# Side-chain substitutions in a nanobody designed against a CdiI immunity protein

The site on the target, a CdiI immunity protein domain-containing protein from Microbacterium hydrocarbonoxydans, posed a mixed chemical problem. Its helices and connecting loops presented nonpolar side chains alongside charged ones, many of them acidic. A binder had to cover the nonpolar surface without stranding polar groups away from water.

Target sequence (possibly one domain of the protein): MLRALVTWDGDPAQLTRELLSSPPFVRSGLVVLRLQDIDAAIRRFVSGRASAEDLADWAECVHTVEDIDLDDAARDLIAQALFELSTPELFGSMEDISTSLLRRISSS

Starting binder, a 113-residue nanobody (VHH): QVQLVESGGGLVQPGRSLRLSCAASGYTISSRSVAWYRQAPGKQRELVASIFLRSLIFYADSVKGRFTISRDNGKNTVYLQMNSLKPEDTAVYYCNVGGKFYWGQGTQVTVSS

The predicted pose of the binder on its target:
Amino acid sequence: MLRALVTWDGDPAQLTRELLSSPPFVRSGLVVLRLQDIDAAIRRFVSGRASAEDLADWAECVHTVEDIDLDDAARDLIAQALFELSTPELFGSMEDISTSLLRRISSS
Amino acid sequence: QVQLVESGGGLVQPGRSLRLSCAASGYTISSRSVAWYRQAPGKQRELVASIFLRSLIFYADSVKGRFTISRDNGKNTVYLQMNSLKPEDTAVYYCNVGGKFYWGQGTQVTVSS
């Protein structure tokens, strides 16, 4: 389910594998990824409910699925957040990435 | 079924150029992430260049200024233009689409005198 993936309601890798193996017409309708979804995912990591690897995996999965669109109002910041979260080795520790992103989300 | 077919690899002398191509089928690349990775013998696969989603372009420091990633949405094809090749660029180059879910079989690039 696209909505469950975006809201991290389940295992992202398993949800993605199911979505990618489904016929496109069965997955009718788009789901929009918004800044609040990014914020919620980061806070799951910050609160200790998810590991750095879990957050990176979530970000990897949500940008993979063709039927997830980005909220136009914040498209550039959402895309940058997904890039940083899914490839943290390029940007630093997940703690630092998360702190920076939460600040950028709050000032947008 | 998603299939990625790389081409354009080969043996070249240092300082020369190659252009890699990756034709995708079963997956539309126009609004999603595309990337080139490489793996040299005895090393881990590393990200060389990517177009993240539509517009965020990344290059590894070792190739910045020499390599250019691009795509032709009409042909559903990803390219890597590799200029000023060095022996250190010798590796199998892999096309990647859809994050880490879809990979090509790789094309060998060898830069040697």

All structures and changes in binding described here were computed, and none was measured. Residues were numbered sequentially along each chain, not by an antibody scheme. Every substitution was made in the binder, and each variant was compared with the baseline, the best design up to that point.

In the starting model, the binder's first variable loop, CDR1, hydrogen-bonded to the target from H63 to I68. CDR2 covered a largely nonpolar patch around target A79, L82 and F83, while CDR3 reached target T16, L20, E60, C61 and T64.

Variant 1. F52Y, in CDR2, was predicted to bind more weakly. The binder's F52 had rested against target H63, L82 and F83. Tyrosine keeps the ring but adds a hydroxyl, which may have been costly to bury there. The variant could not be placed on the target with confidence, so its contacts were unknown. The starting design remained the baseline.

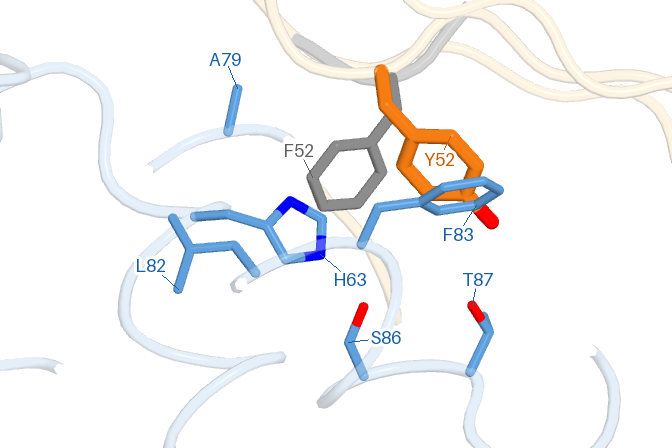
F52Y laid onto the earlier design's pose, with the old side chain in gray, the new one in orange and target residues, including H63, L82 and F83, in blue. Here and below, any dashes link polar atoms that lie close in one sampled model; a bond that most other predictions lack is treated as absent in the text.

Variant 2. G98L and G99S, made together in CDR3, came out behind in the prediction. The backbone of binder G98 had hydrogen-bonded to target T64, while G99 only grazed target E60, H63 and T64. Glycine permits close approaches and backbone shapes that other residues do not, and either replacement might have disturbed the loop. With no reliable pose and neither substitution tested alone, the cause stayed open. Both were dropped.

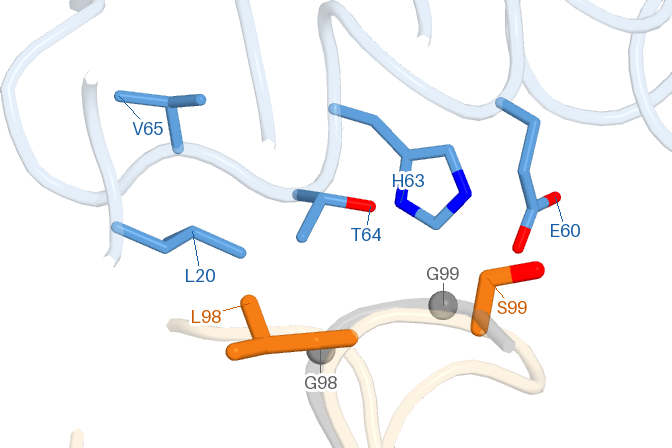
G98L and G99S laid onto the earlier design's pose, near target E60, H63 and T64.

Variant 3. With F101D in CDR3, computed binding went down. The binder's F101 had lain across target T16, L20, C61 and T64, a surface with much nonpolar character. Aspartate is short and charged, so it probably gave up that coverage and brought a carboxylate to a place with little to compensate it. The model found no dependable pose, and F101 stayed.

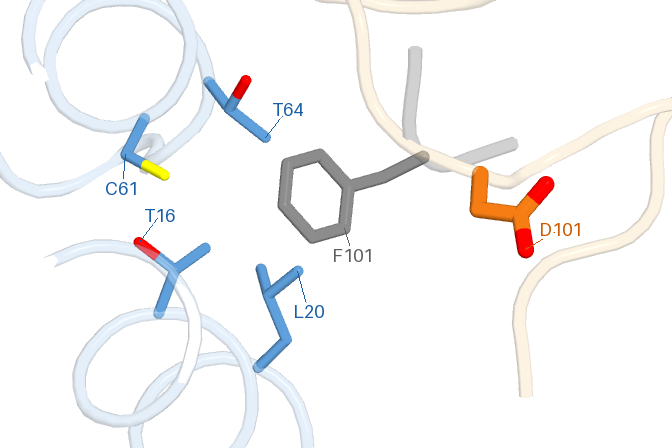
F101D laid onto the earlier design's pose, among target T16, L20, C61 and T64.

Variant 4. R32F, in CDR1, was less likely to bind, by the model. The binder's R32 had hydrogen-bonded to the backbone of the target loop at V65, E66 and I68 and leaned against V65 and E66. Arginine can donate hydrogen bonds to several carbonyls at once, whereas a phenyl ring cannot. That loss was the likely cause, although the variant's placement was too uncertain to show it. Arginine was retained.

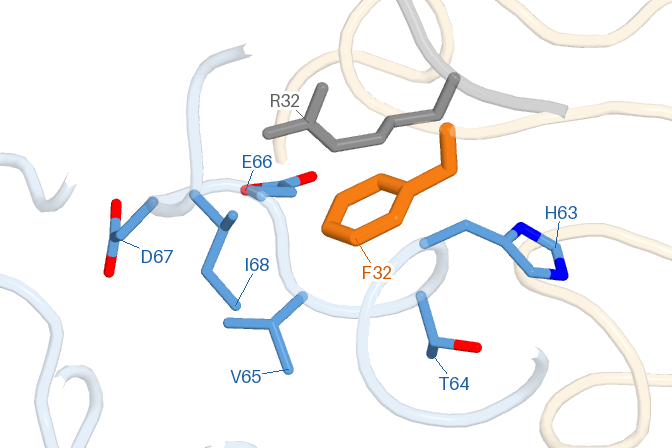
R32F laid onto the earlier design's pose, beside target V65, E66 and I68.

Variant 5. L53M, in CDR2, left predicted affinity about the same. Leucine had contacted target H63 and A79; methionine kept H63 and reached L70 in place of A79. One nonpolar contact was apparently traded for another of similar worth, suggesting some tolerance for hydrophobic side chains of this size. The baseline kept leucine.

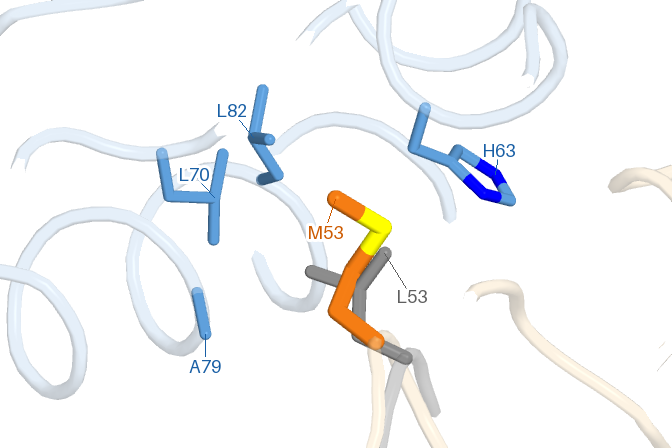
L53M with target H63, L70, A79 and L82.

Variant 6. Predicted affinity was lower with L56D in CDR2. The binder's L56 had sat against A79 and Q80 on a target helix. Aspartate offers less nonpolar surface and is expensive to remove from water, which plausibly made it a poor cover for that helix. No trustworthy pose emerged, and the substitution was not kept.

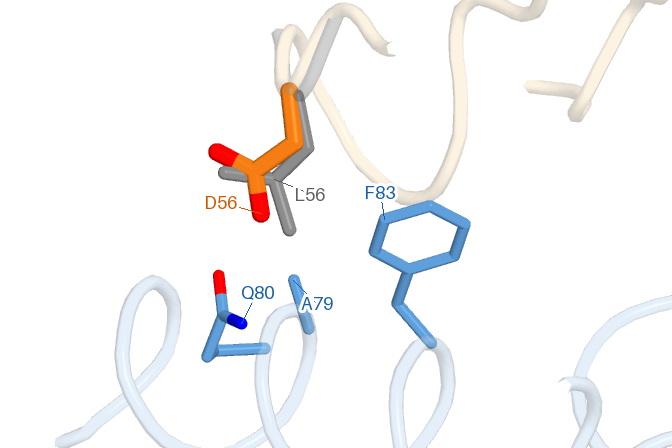
L56D laid onto the earlier design's pose, next to target A79, Q80 and F83.

Variant 7. G99K, in CDR3, was predicted to bind much more tightly. Where glycine had made only glancing contact, K99 lay along target E60, hydrogen-bonded to it through its own backbone and formed a hydrogen bond to the backbone of target S86. Its neighbors adjusted as well. Binder K100 left target E60 for a salt bridge with D57, F101 gained contact with target R17, and G98 lost its hydrogen bond to target T64. A long, positive side chain appeared to suit this acidic stretch, though the rearranged loop probably shared in the gain. This variant became the baseline.

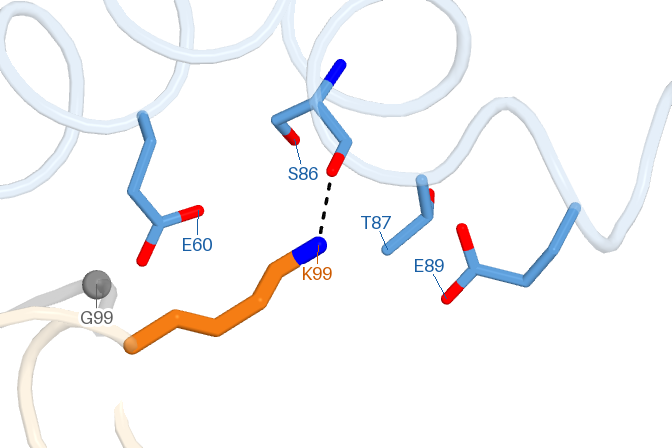
G99K, with the old binder laid onto the new pose, near target E60, S86, T87 and E89.

Variant 8. Y27H, in CDR1, came out ahead in the prediction. Binder Y27 had initially engaged target T64 and E66, but in the current baseline it only brushed T64. The smaller histidine ring settled against target P24, and elsewhere binder R54 gained a salt bridge with target E66. Rings often stack well on proline, but the benefit could also have come from the wider adjustment. H27 was carried forward.

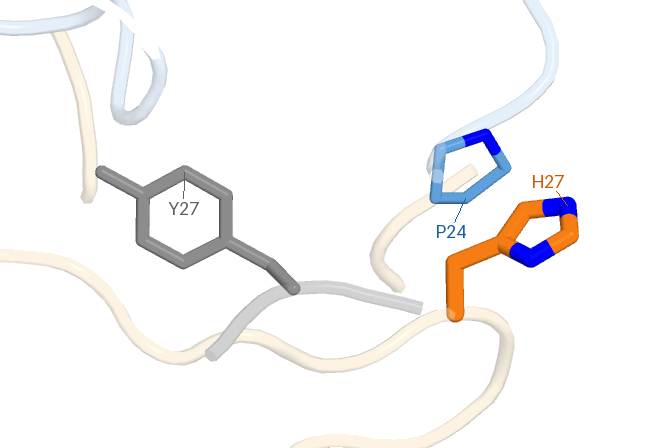
Y27H, with the old binder laid onto the new pose, beside target P24.

Variant 9. S33R in CDR1 and L56F in CDR2 together sent computed binding sharply down. Binder S33 had hydrogen-bonded to target H63, and L56 had by now been resting on target A79 and F83. Both replacements were bulkier and may have crowded the interface. The model gave no credible arrangement for the complex, and the loss could not be assigned to either substitution. Neither was kept.

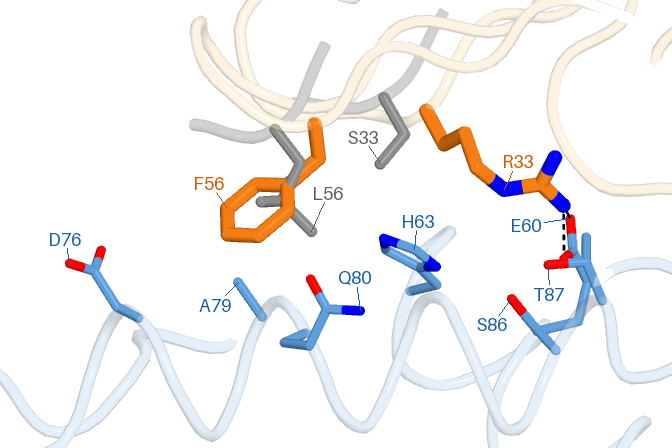
S33R and L56F with target residues including E60, H63, A79 and Q80.

Variant 10. S55V, in CDR2, raised predicted affinity. Serine had scarcely reached target A79, whereas valine fitted against both A79 and R75. Its methyl groups probably extended the nonpolar coverage of this helix, since even arginine offers a hydrocarbon stem. The gain came despite the loss of a salt bridge that binder K99 had made with target E89 in the baseline. V55 joined the baseline.

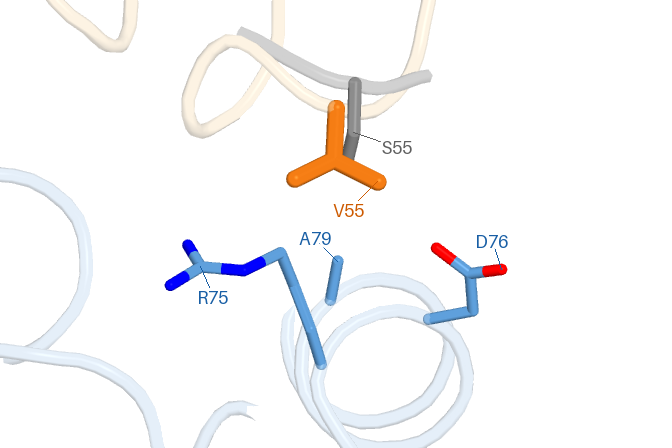
S55V against target R75, D76 and A79.

Variant 11. By the model, S31D in CDR1 was less likely to bind. Serine had been at the fringe of target E66, and aspartate pressed against it, bringing negative charges together. Binder R32 also lost its hydrogen bond to the backbone of target I68, and L53 lost contact with target L70. Repulsion from E66 was a reasonable explanation and may have unsettled those other contacts. The baseline was unchanged.

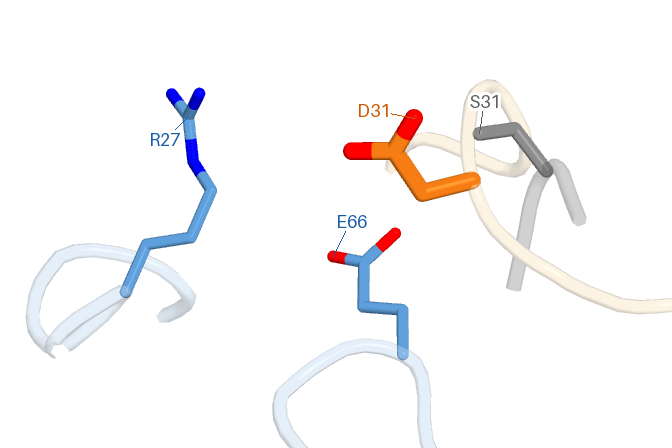
S31D near target R27 and E66.

Variant 12. The CDR1 pair I29L and S31G was predicted to bind more weakly. Binder I29 had touched target L20, but leucine held no consistent contact, and G31 remained as marginal to target E66 as serine had been. Binder R32 again lost its bond to the target I68 backbone, while R54 came close to the like charge of target R75. Altered branching at position 29 or added flexibility at 31 could have loosened the loop, but their effects were not separated. Both were discarded.

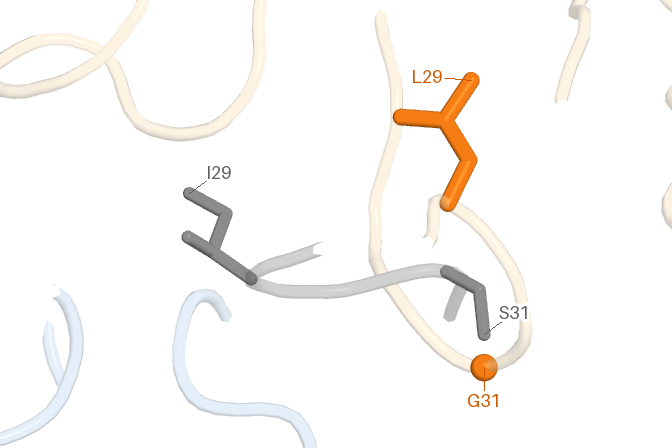
I29L and S31G, with the old binder laid onto the new pose and no target residue close enough to be drawn.

Variant 13. Predicted affinity was far lower with S33N in CDR1. Like serine, asparagine hydrogen-bonded to both the side chain and the backbone of target H63, and it made additional close contact with that residue. Binder framework residue L47 lost touch with target F83. These small differences did not explain so large a drop. Limited room at position 33 was one possibility, consistent with variant 9, which contained S33R. Serine stayed.

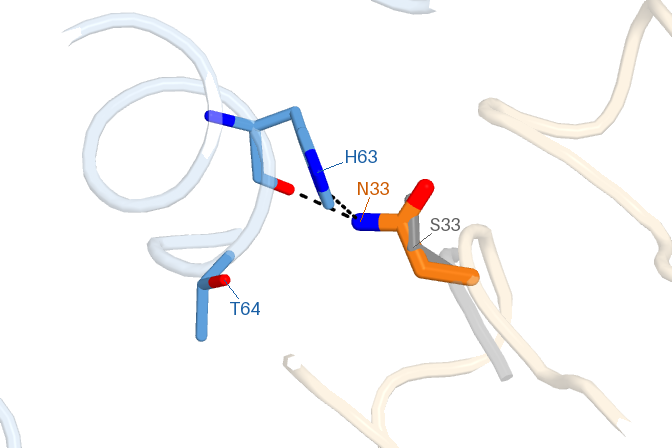
S33N beside target H63 and T64.

Variant 14. F52Y, repeated on the current baseline, again came out behind in the prediction. This time a pose was obtained. Tyrosine preserved the contacts with target H63, L82 and F83 and added hydrogen bonds to S86 and to the backbone of L82 and F83. The extra bonds evidently did not pay for the hydroxyl, perhaps because burying it cost too much or strained the fit. F52 was retained.

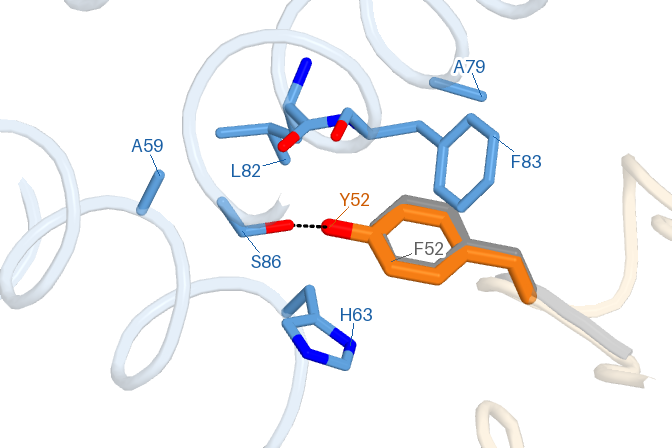
F52Y among target H63, L82, F83 and S86.

Variant 15. With F52M, computed binding fell steeply. Methionine still met target H63 and F83 but not L82, and the binder shifted on the target. Binder V55 lost target A79, and F101 lost target T64. Taken with the tyrosine variants, this suggested that the position needed a rigid ring without a polar tip, and that hydrophobicity alone was insufficient. The baseline was kept.

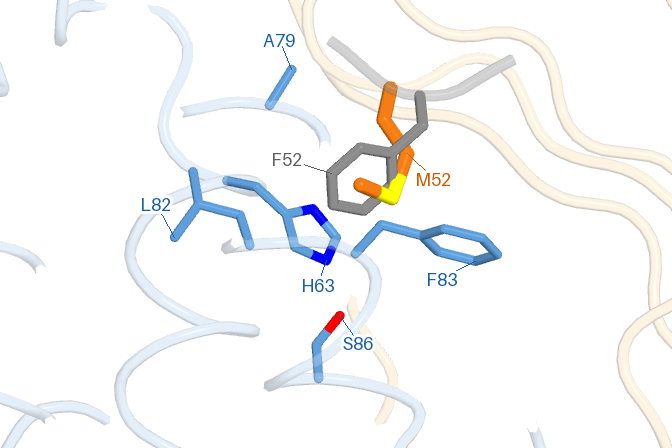
F52M with target H63, A79, L82 and F83.

Variant 16. S31P in CDR1 and R54S in CDR2 were together predicted to bind more tightly. Proline, like serine, only skirted target E66. Binder S54 made no lasting target contact, so the salt bridge from R54 to E66 was lost. The contacts did not account for the gain. Proline may have stiffened CDR1, or removing R54 may have avoided the approach to target R75 seen in some earlier models, but neither substitution was tested alone. Both were kept.

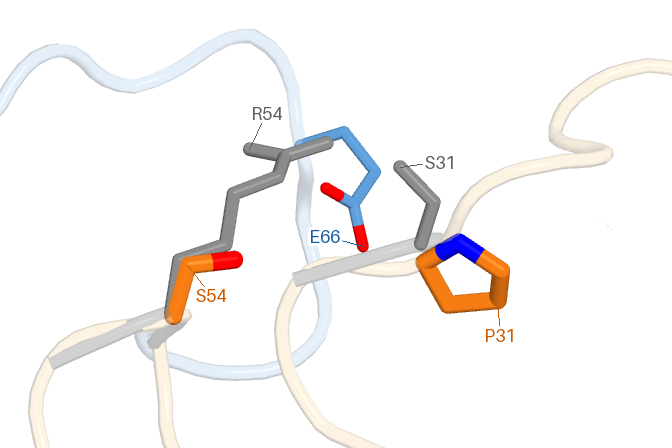
S31P and R54S with target E66.

Variant 16 was the best design overall. It carried Y27H, S31P, R54S, S55V and G99K, had a confidently modelled interface, and was predicted to bind far more tightly than the starting design.

Final binder: QVQLVESGGGLVQPGRSLRLSCAASGHTISPRSVAWYRQAPGKQRELVASIFLSVLIFYADSVKGRFTISRDNGKNTVYLQMNSLKPEDTAVYYCNVGKKFYWGQGTQVTVSS

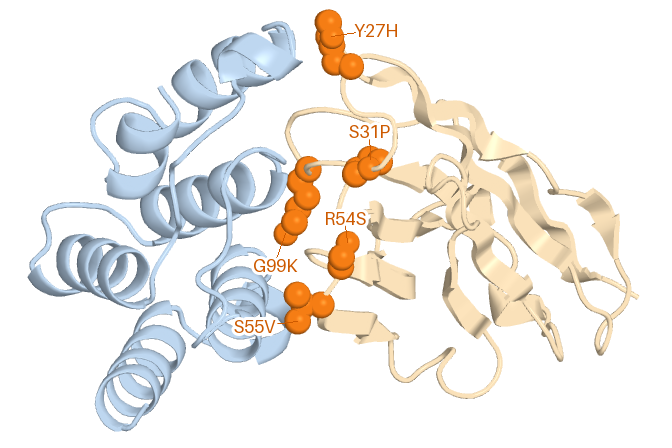
The whole final complex, with the target in pale blue, the binder in pale orange and the side chains that differ from the start as orange spheres.

The predictions favored a binder that covered the target's nonpolar surfaces with well-fitted hydrophobic side chains. Phenylalanine at binder position 52 was preferred against target H63, L82 and F83. Around it, L53 (or methionine), V55 and L56 covered the region near target A79, with L47 and F58 also on F83. Binder F101, supported by Y102, covered the separate patch around target L20.

At the polar parts of the site, the predictions favored long, positive side chains. Binder K99 lay along target E60, K100 paired with target D57, and R32 bonded to the target loop backbone and, in the final model, formed a salt bridge with E66. Position 33 did best with a small serine bonded to target H63. Histidine at 27 and the pairing of P31 with S54 were also favored, for less certain reasons.

The predictions argued against aspartate on the nonpolar patches or beside target E66, phenylalanine in place of R32, a larger residue at 33, and tyrosine or methionine at 52. An added hydrogen bond did not guarantee higher predicted affinity, and a lost salt bridge did not rule it out.